# Supplementary Note: Sequential Substitutions in a Minibinder against an S4 Domain

The target is the RNA-binding S4 domain-containing protein from *Brevibacillus invocatus*.

Target sequence: MLEEELPIETTGPESINIIDCQTSGIKEVKIFIEHADIRYRMDKLLAGQLVGWSRTQIVQYIKSGLIRLNDRSTKPGTAVCTNDCIRILLDSL

Starting binder sequence: HNYLYYYYININGGVTIEVEFDPDTRIYTIRIPLVEGKGSLRAEVELPASELSTEEIIRRAIELFFFFYKARKKKEPRYTVTYRKRKKKQ

Computed backbone of the complex, before any changes:
């Protein structure tokens, strides 16, 4: 394995507003649960992580298929754990 | 080409975001700790077909990280970035 280090530093100007992720041109996000200590309800997990989105909004996105589990539509209370994949279809929102 | 790019973004001396970018697939990946509980998420995003600058990749990675972790209060934020490239195994 060869590793080259290119030390480039860039100073960023201002605070980051995560609510505007949709405006950055991102069409979808795939989220893999790598390490989880327990099984989580998908709706509660996402509501705890995505501060800019309400639990009600997340539930509606799951029900409509805009948030999918392992490439399938699912229930908001479905349990998720390590190795599950959640897709969020941002350009459909 | 034959390289993976790793960006290490340090936000105001606090959190460090590690971004892995594959220019062949144009997928970048970040890891996000769970807010409650032990564990982490790996978020993958495919960038648009257009060529993006390093600055744009960094900005998008920061936005994605805080989309999944928590909101930050506005203030005069700064970040520094270093990056490396690593040859892919054949």
């Amino acid at each position: 394995m060869l590793e080259e280090e290119l030390p480039i530093e860039t100073t960023g100007p201002e605070s980051i507003n995560i609510i505007d992720c949709q405006t950055s041109g991102i069409k979808e996000v795939k989220i893999f649960i790598e390490h989880a200590d327990i099984r989580y309800r998908m709706d509660k997990l996402l509501a705890g992580q995505l501060v800019g989105w309400s639990r009600t909004q997340i539930v509606q996105y799951i029900k409509s298929g805009l948030i999918r589990l392992n490439d399938r539509s699912t229930k908001p209370g479905t349990a998720v754990c390590t190795n599950d994949c959640i897709r969020i279809l941002l350009d459909s929102l | 080409h034959n390289y993976l790019y790793y960006y290490y973004i340090n936000i105001n001396g606090g959190v460090t975001i590690e971004v892995e970018f594959d220019p062949d697939t144009r997928i970048y990946t970040i890891r996000i700790p769970l807010v409650e509980g032990k564990g982490s998420l790996r978020a993958e995003v495919e960038l648009p077909a257009s060529e993006l600058s390093t600055e744009e990749i960094i900005r998008r990675a920061i936005e994605l990280f805080f989309f999944f972790y928590k909101a930050r209060k506005k203030k005069e934020p700064r970040y520094t970035v270093t990056y490396r490239k690593r040859k892919k195994k054949q």

All structures here are computed, and so is the direction of every binding change; no measurement has confirmed either.

## 1. K89S

The first running best is the starting design. K89 lies in the binder's C-terminal loop and has no lasting contact with the target. The K89S substitution yields a binder that, compared to the running best, is predicted to grip the target just as firmly. S89 makes no stable contact either, so a swap from a charged to a small polar side chain probably has little to act on here. The running best is unchanged.

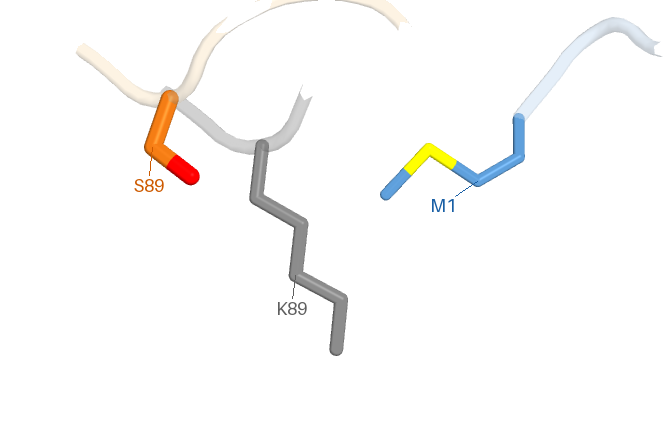
Close-up of K89S, with the old side chain in gray, the new one in orange and target residue M1 in blue. Throughout, dashed lines are the polar contacts of just the one model drawn; only those that persist from model to model count as bonds in the text.

## 2. L34I, R42Q, E44R, K85R

In the binder, L34 (loop) packs against target Y40, and K85 (strand 5) against target E4. R42 and E44 sit on strand 4, which pairs with a target strand: R42 bonds to F32 through its backbone and forms a salt bridge with E34, while E44 pairs with K30 and rests on F32.

For this quadruple mutant, the model expects binding to fall sharply. It offers no dependable placement, so the new contacts cannot be read. One likely factor is charge: R42Q gives up the partner of E34, and E44R sets a positive side chain near K30. The running best stays.

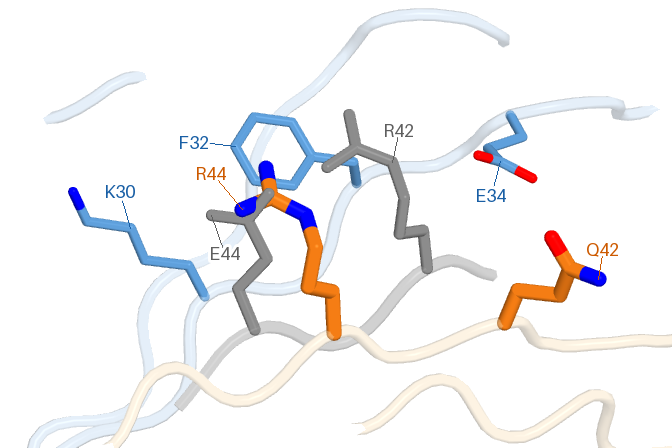
Close-up of R42Q and E44R, the variant laid onto the earlier design's pose, with target residues K30, F32 and E34.

## 3. R31K, E44H, F66V, R78K

Binder R31 (strand 3) forms a salt bridge with target E34, and E44 again pairs with K30 and covers F32. F66 (helix 1) has no stable contact, and R78 (loop) only brushes T11.

Binding to the target under these four substitutions is predicted to be strongly impaired. The binder shifts on the target. K31 loses E34, H44 keeps F32 but not the backbone pairing with K30, V66 grazes I16, and K78 touches nothing. L64 gains I26, while P33, L34 and K38 lose their contacts with Q49, Y40 and D37. The lost charge pair at E34 may contribute, but the substitutions cannot be separated. The running best stays.

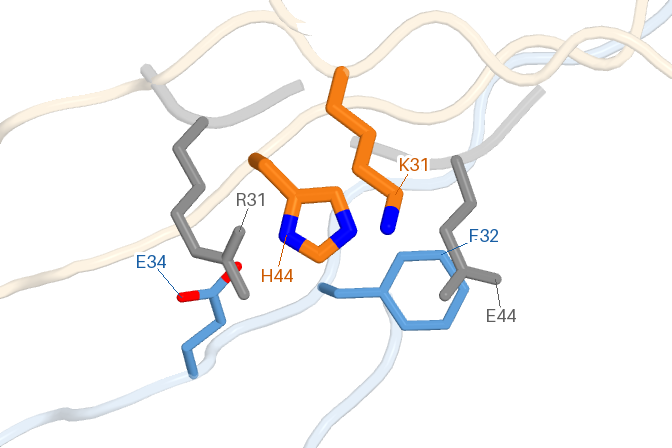
Close-up of E44H and R31K, the old binder laid onto the new pose, with target residues F32 and E34.

## 4. R78S

This mutant changes position 78 alone. R78, in the loop before strand 5, makes only a marginal contact with target T11.

For this binder, R78S is predicted to be binding-neutral. S78 has no stable contact, and the arginine probably contributes little to begin with. The running best stays.

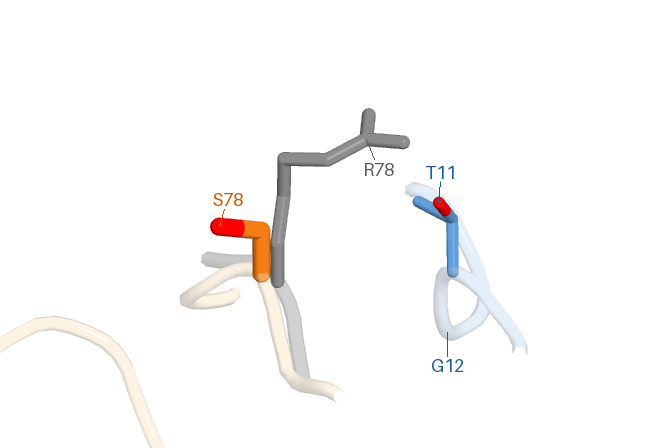
Close-up of R78S, with target residues T11 and G12.

## 5. Y7V

Y7 sits on the binder's strand 1, with no stable contact to the target.

Y7V yields a binder that, compared to the running best, is predicted to grip the target more firmly. V7 does not touch the target either, but contacts change elsewhere: L34 now packs on L45 and Q49, and the backbone of E36 bonds to Y40. R31 no longer packs on E34, and the backbone bonds from P33 to Q49 and between K38 and D37 disappear. The contacts do not clearly explain the gain; valine's general preference for strands may help the binder's own fold. Y7V is carried forward.

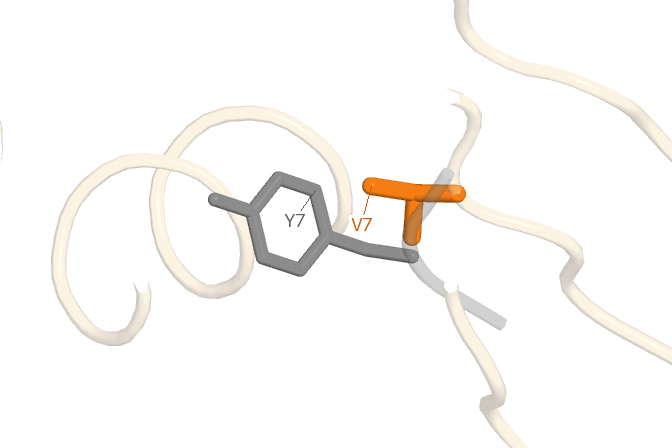
Close-up of Y7V, where no target residue lies close enough to be drawn.

## 6. T54K, E63R, Y83F, K87R

T54 and E63 are on helix 1, Y83 and K87 on strand 5. T54 is free of the target; the other three make only faint contacts, E63 with I16, Y83 with E3 and E4, and K87 with M1.

For this quadruple mutant, the model expects binding to hold. R63 moves to a light touch on D20, and K54, F83 and R87 have no stable contact. With such faint contacts at the outset, there is probably little to lose. The running best stays.

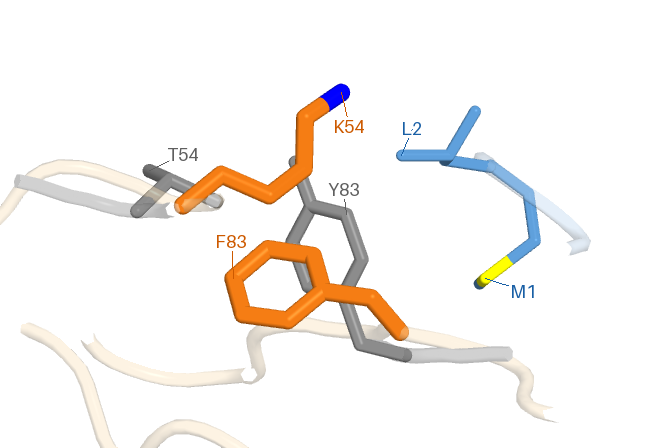
Close-up of Y83F and T54K, the old binder laid onto the new pose, with target residues M1 and L2.

## 7. G37I, E44I, P77Y, R84H

G37 (loop) lightly touches target D37, I38 and Y40. E44 pairs with K30 and covers F32. P77 (loop) skims T10, T11 and G12, and R84 (strand 5) skims E3.

Binding to the target under these substitutions is predicted to be strongly impaired. The pose shifts. I37 packs on Y40 and L45, H84 packs on M1, I44 keeps its backbone pairing but leaves F32, and Y77 touches nothing. L41 and K38 gain contacts, yet R31 loses its salt bridge with E34, and L34 loses Y40 and L45. Bulk in place of glycine at 37 may displace neighboring L34, though no single substitution can be blamed. The running best stays.

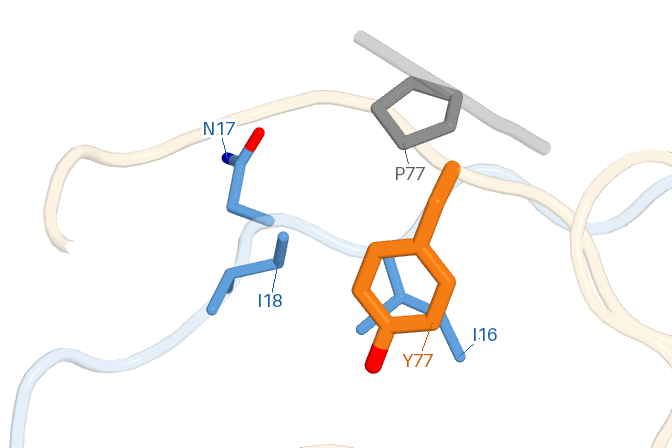
Close-up of P77Y, the old binder laid onto the new pose, with target residues I16, N17 and I18.

## 8. E36D, G37L, E76Y, T82F

E36 (loop) bonds to target Y40 through its backbone and forms a salt bridge with target K44. G37 lies lightly against D37, I38 and Y40, E76 (loop) grazes T11, and T82 (strand 5) has no stable contact.

For this binder, the combination is predicted to hinder binding severely. D36 and L37 lose their contacts, Y76 grazes T11 and G12, and F82 grazes E5 and L6. L41 and F67 gain some packing, but R31 again loses E34, and L34 loses Y40 and L45. As with isoleucine, a bulky residue at 37 may disturb this loop, but its effect is not isolated. The running best stays.

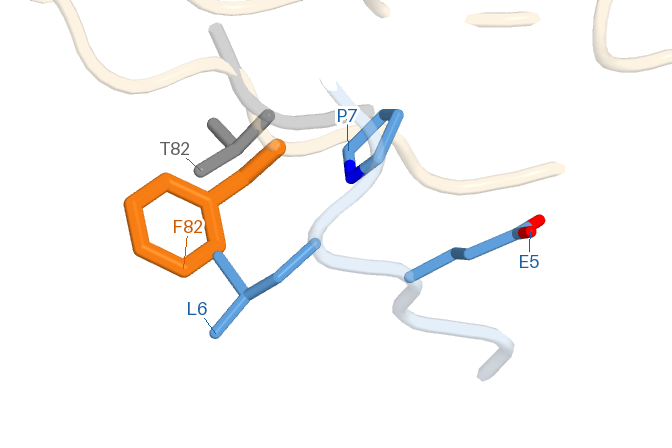
Close-up of T82F, with target residues E5, L6 and P7.

## 9. I32M, E36D, K38R, F68L

I32 (strand 3) only grazes target Q49. E36 contacts Y40 and K44, as before. K38 (loop) bonds to H35 and D37 through its backbone and packs on D37. F68 (helix 1) packs on V29, I31 and L50.

This quadruple mutant yields a binder that, compared to the running best, is predicted to grip the target more firmly. M32 still grazes Q49. D36 hydrogen-bonds to Y40 and packs on it. R38 pairs with D37, bonds to Y40 through its backbone and packs on I38. L68 packs on I31, and its backbone bonds to Q49. F67 gains I19 and K70 gains Q49, while L34 loses Q49 and G39 loses D37. The fuller contact with polar, aromatic Y40 is a plausible contributor, but the gain belongs to the set. All four substitutions are carried forward.

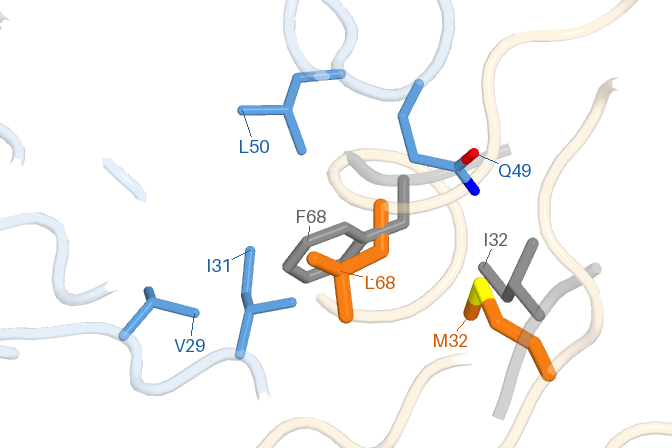
Close-up of F68L and I32M, with target residues V29, I31, Q49 and L50.

## 10. V35N

V35, in the loop between strands 3 and 4, packs on target Q49 and bonds to it through its backbone.

For V35N, the model expects binding to hold. N35 keeps both contacts, and its side chain adds hydrogen bonds to Q49 and to the backbone of G48. Elsewhere, Y83 pairs with E4, while E63, F67 and L68 lose contacts with I18, I19 and I31. The new polar bonds may simply offset lost hydrophobic packing. The running best stays.

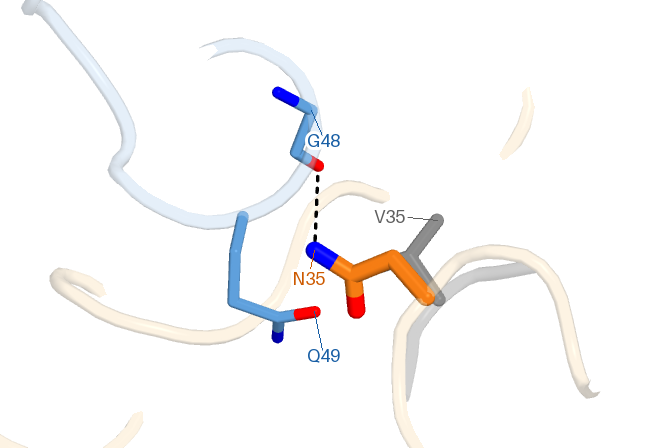
Close-up of V35N, with target residues G48 and Q49.

## 11. L34F

L34 neighbors V35 in the same loop and packs on target Y40 and L45.

Binding to the target under L34F is predicted to be preserved. F34 holds Y40 and L45 and adds I33, while F67 loses I19. Both side chains are hydrophobic, which probably explains why either is tolerated. The running best stays.

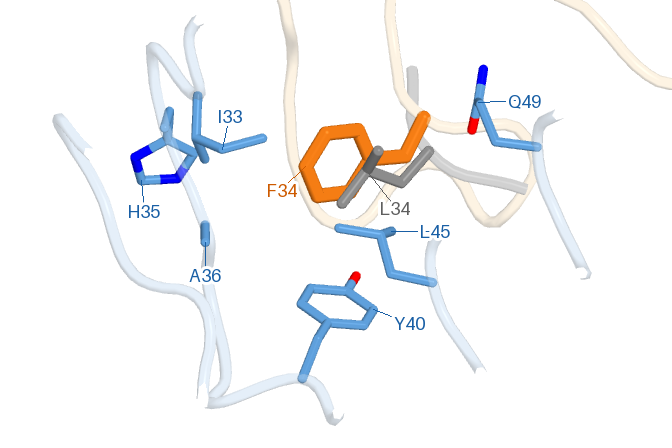
Close-up of L34F, with target residues I33, H35, A36, Y40, L45 and Q49.

## 12. L47Y

L47, in the loop after strand 4, packs on target I26.

For this binder, L47Y is predicted to be binding-neutral. Y47 keeps I26 and also reaches S24. The larger aromatic ring can still cover the isoleucine, and the extra contact seems to add little. The running best stays.

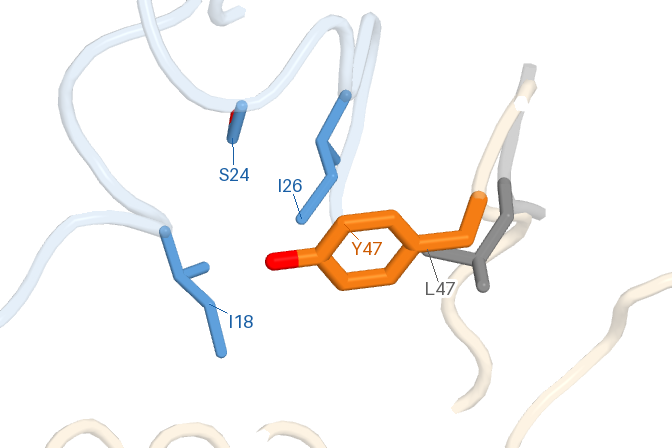
Close-up of L47Y, with target residues I18, S24 and I26.

## 13. E63R

E63, on helix 1, now packs on target I18. This mutant tests E63R alone.

E63R yields a binder that, compared to the running best, is predicted to grip the target just as firmly. R63 packs on I16 instead, and F67 loses I19. Because the neighbors are uncharged isoleucines, reversing the charge probably matters little. The running best stays.

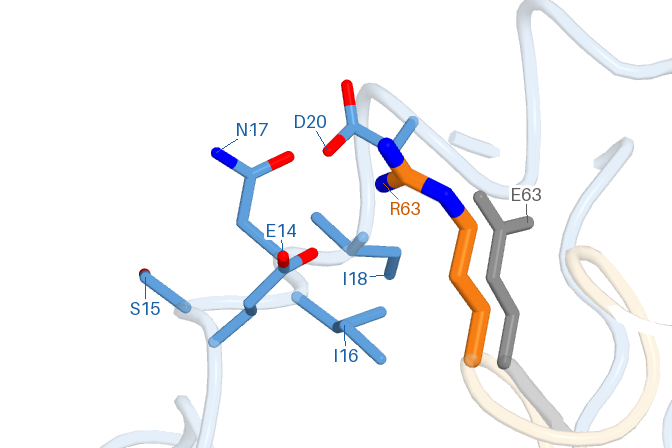
Close-up of E63R, with target residues E14, S15, I16, N17, I18 and D20.

## 14. E76K

E76, in the loop before strand 5, makes slight contact with target T11.

For E76K, the model expects binding to hold. K76 has no stable contact. F67 gains I18, while E63 loses I18 and Y83 loses L6. The original contact is probably too slight for the charge reversal to matter. The running best stays.

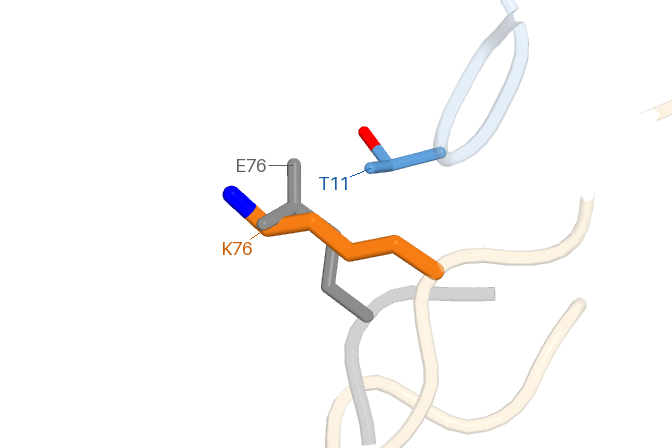
Close-up of E76K, with target residue T11.

## 15. S40E, E44W, F67Y, Y83L

S40 (strand 4) pairs through its backbone with target E34 and H35, and E44 pairs with K30 and covers F32. F67 (helix 1) packs on I19, L50 and W53 and pairs with V51. Y83 (strand 5) packs on E4 and L6.

Binding to the target under these substitutions is predicted to be strongly impaired, and the binder adopts a different pose. E40 merely brushes H35 and D37, W44 moves to F32 and E34, Y67 bonds to D20 and packs on it, and L83 touches nothing. Tyrosine's polar hydroxyl may suit the hydrophobic site of F67 poorly, but the substitutions are not separated. The running best stays.

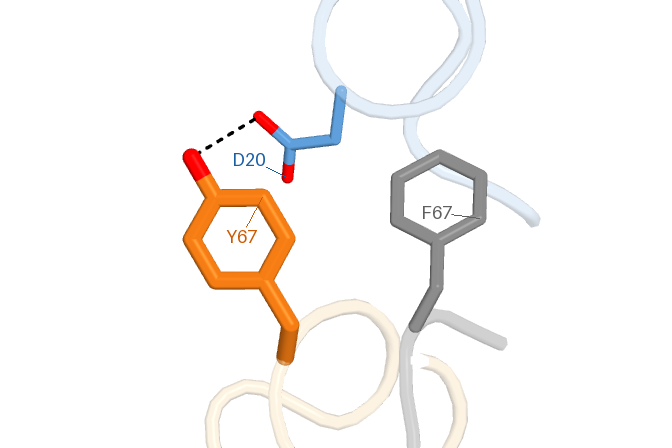
Close-up of F67Y, the old binder laid onto the new pose, with target residue D20.

## 16. R31M, L34Q, R42K, E44Q

R31 and R42 both form salt bridges with target E34, and R42 also pairs with F32 and packs on it. L34 packs on Y40 and L45, and E44 pairs with K30 and covers F32.

For this binder, the combination is predicted to hinder binding severely. M31 loses E34, and K42 keeps its other contacts but not the salt bridge. Q34 only skims Y40, L45 and Q49, while Q44 retains the contacts of E44. V35 loses Q49 and E63 loses I18, though L41 and G39 gain contacts. Loss of both charge pairs with E34 is a likely factor, alongside the polar swap at 34. The running best stays.

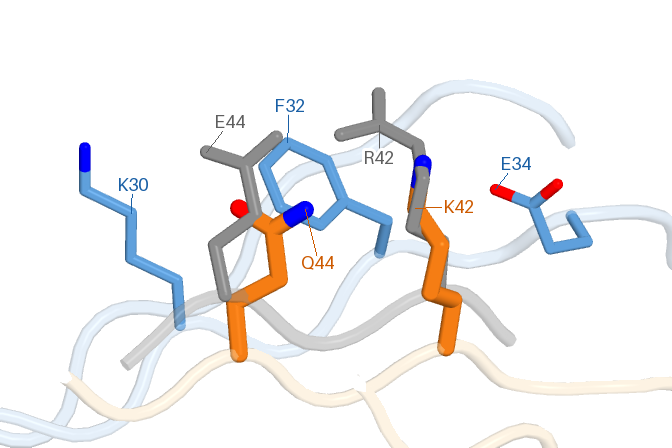
Close-up of R42K and E44Q, with target residues K30, F32 and E34.

## 17. K87Y

K87, near the end of strand 5, packs on target M1.

K87Y yields a binder that, compared to the running best, is predicted to grip the target just as firmly. Y87 packs on L2 instead. F67 trades I19 for I18, V81 gains I8, E63 loses I18, and Y79 loses T11. One hydrophobic neighbor replaces another, which may be why little changes. The running best stays.

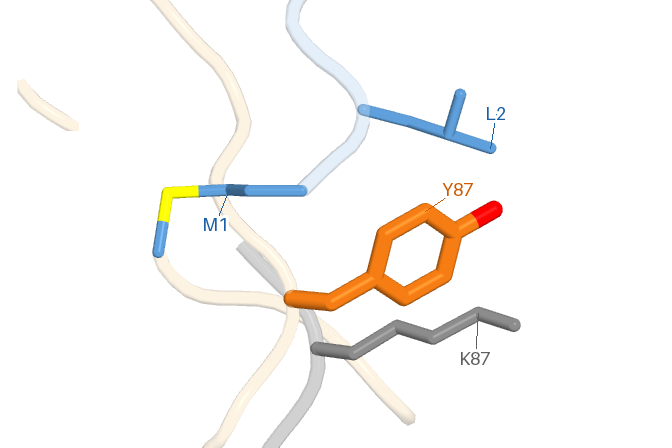
Close-up of K87Y, with target residues M1 and L2.

## Final design

The overall best is the mutant from trial 9, which combines Y7V with I32M, E36D, K38R and F68L. It is predicted to bind far better than the starting design.

Final binder sequence: HNYLYYVYININGGVTIEVEFDPDTRIYTIRMPLVDGRGSLRAEVELPASELSTEEIIRRAIELFFFLYKARKKKEPRYTVTYRKRKKKQ

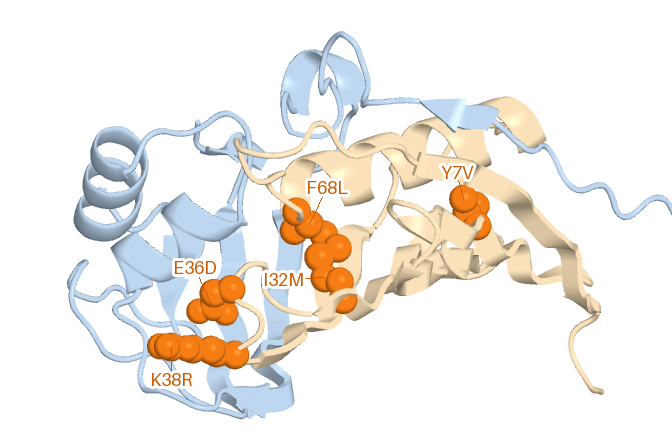
The whole final complex, with the target in pale blue, the binder in pale orange and the side chains that differ from the start as orange spheres.

## What this target wants from a binder

The predictions favor a binder whose strand 4 pairs with the target strand running from K30 to H35. Positive side chains at 31 and 42 suit target E34, arginine being the one seen to form the salt bridges. An acid at 44 fits beside K30 and F32. Every mutant that alters 31, 42 or 44 is predicted to be far worse, but always in combination, so the weight of each position remains open.

Next to this strand, position 34 favors a hydrophobic side chain against Y40 and L45; leucine and phenylalanine serve equally well. Position 35 accepts valine or asparagine beside Q49. Aspartate at 36 and arginine at 38 belong to the best design, though neither is tested alone, and aspartate also appears in a failing combination. Glycine at 37 is the cautious choice, since both bulky replacements occur in much weaker mutants.

On helix 1, the predictions favor hydrophobic residues at 67 and 68, facing I19, I31, L50 and W53. Positions 63, 76, 78, 87 and 89 tolerate the single changes tried and offer room for other design needs. What to avoid is stripping charge from the strand facing E34 and K30, or changing several core contacts at once. Y7V adds a last lesson: a residue that never touches the target can still matter to predicted binding.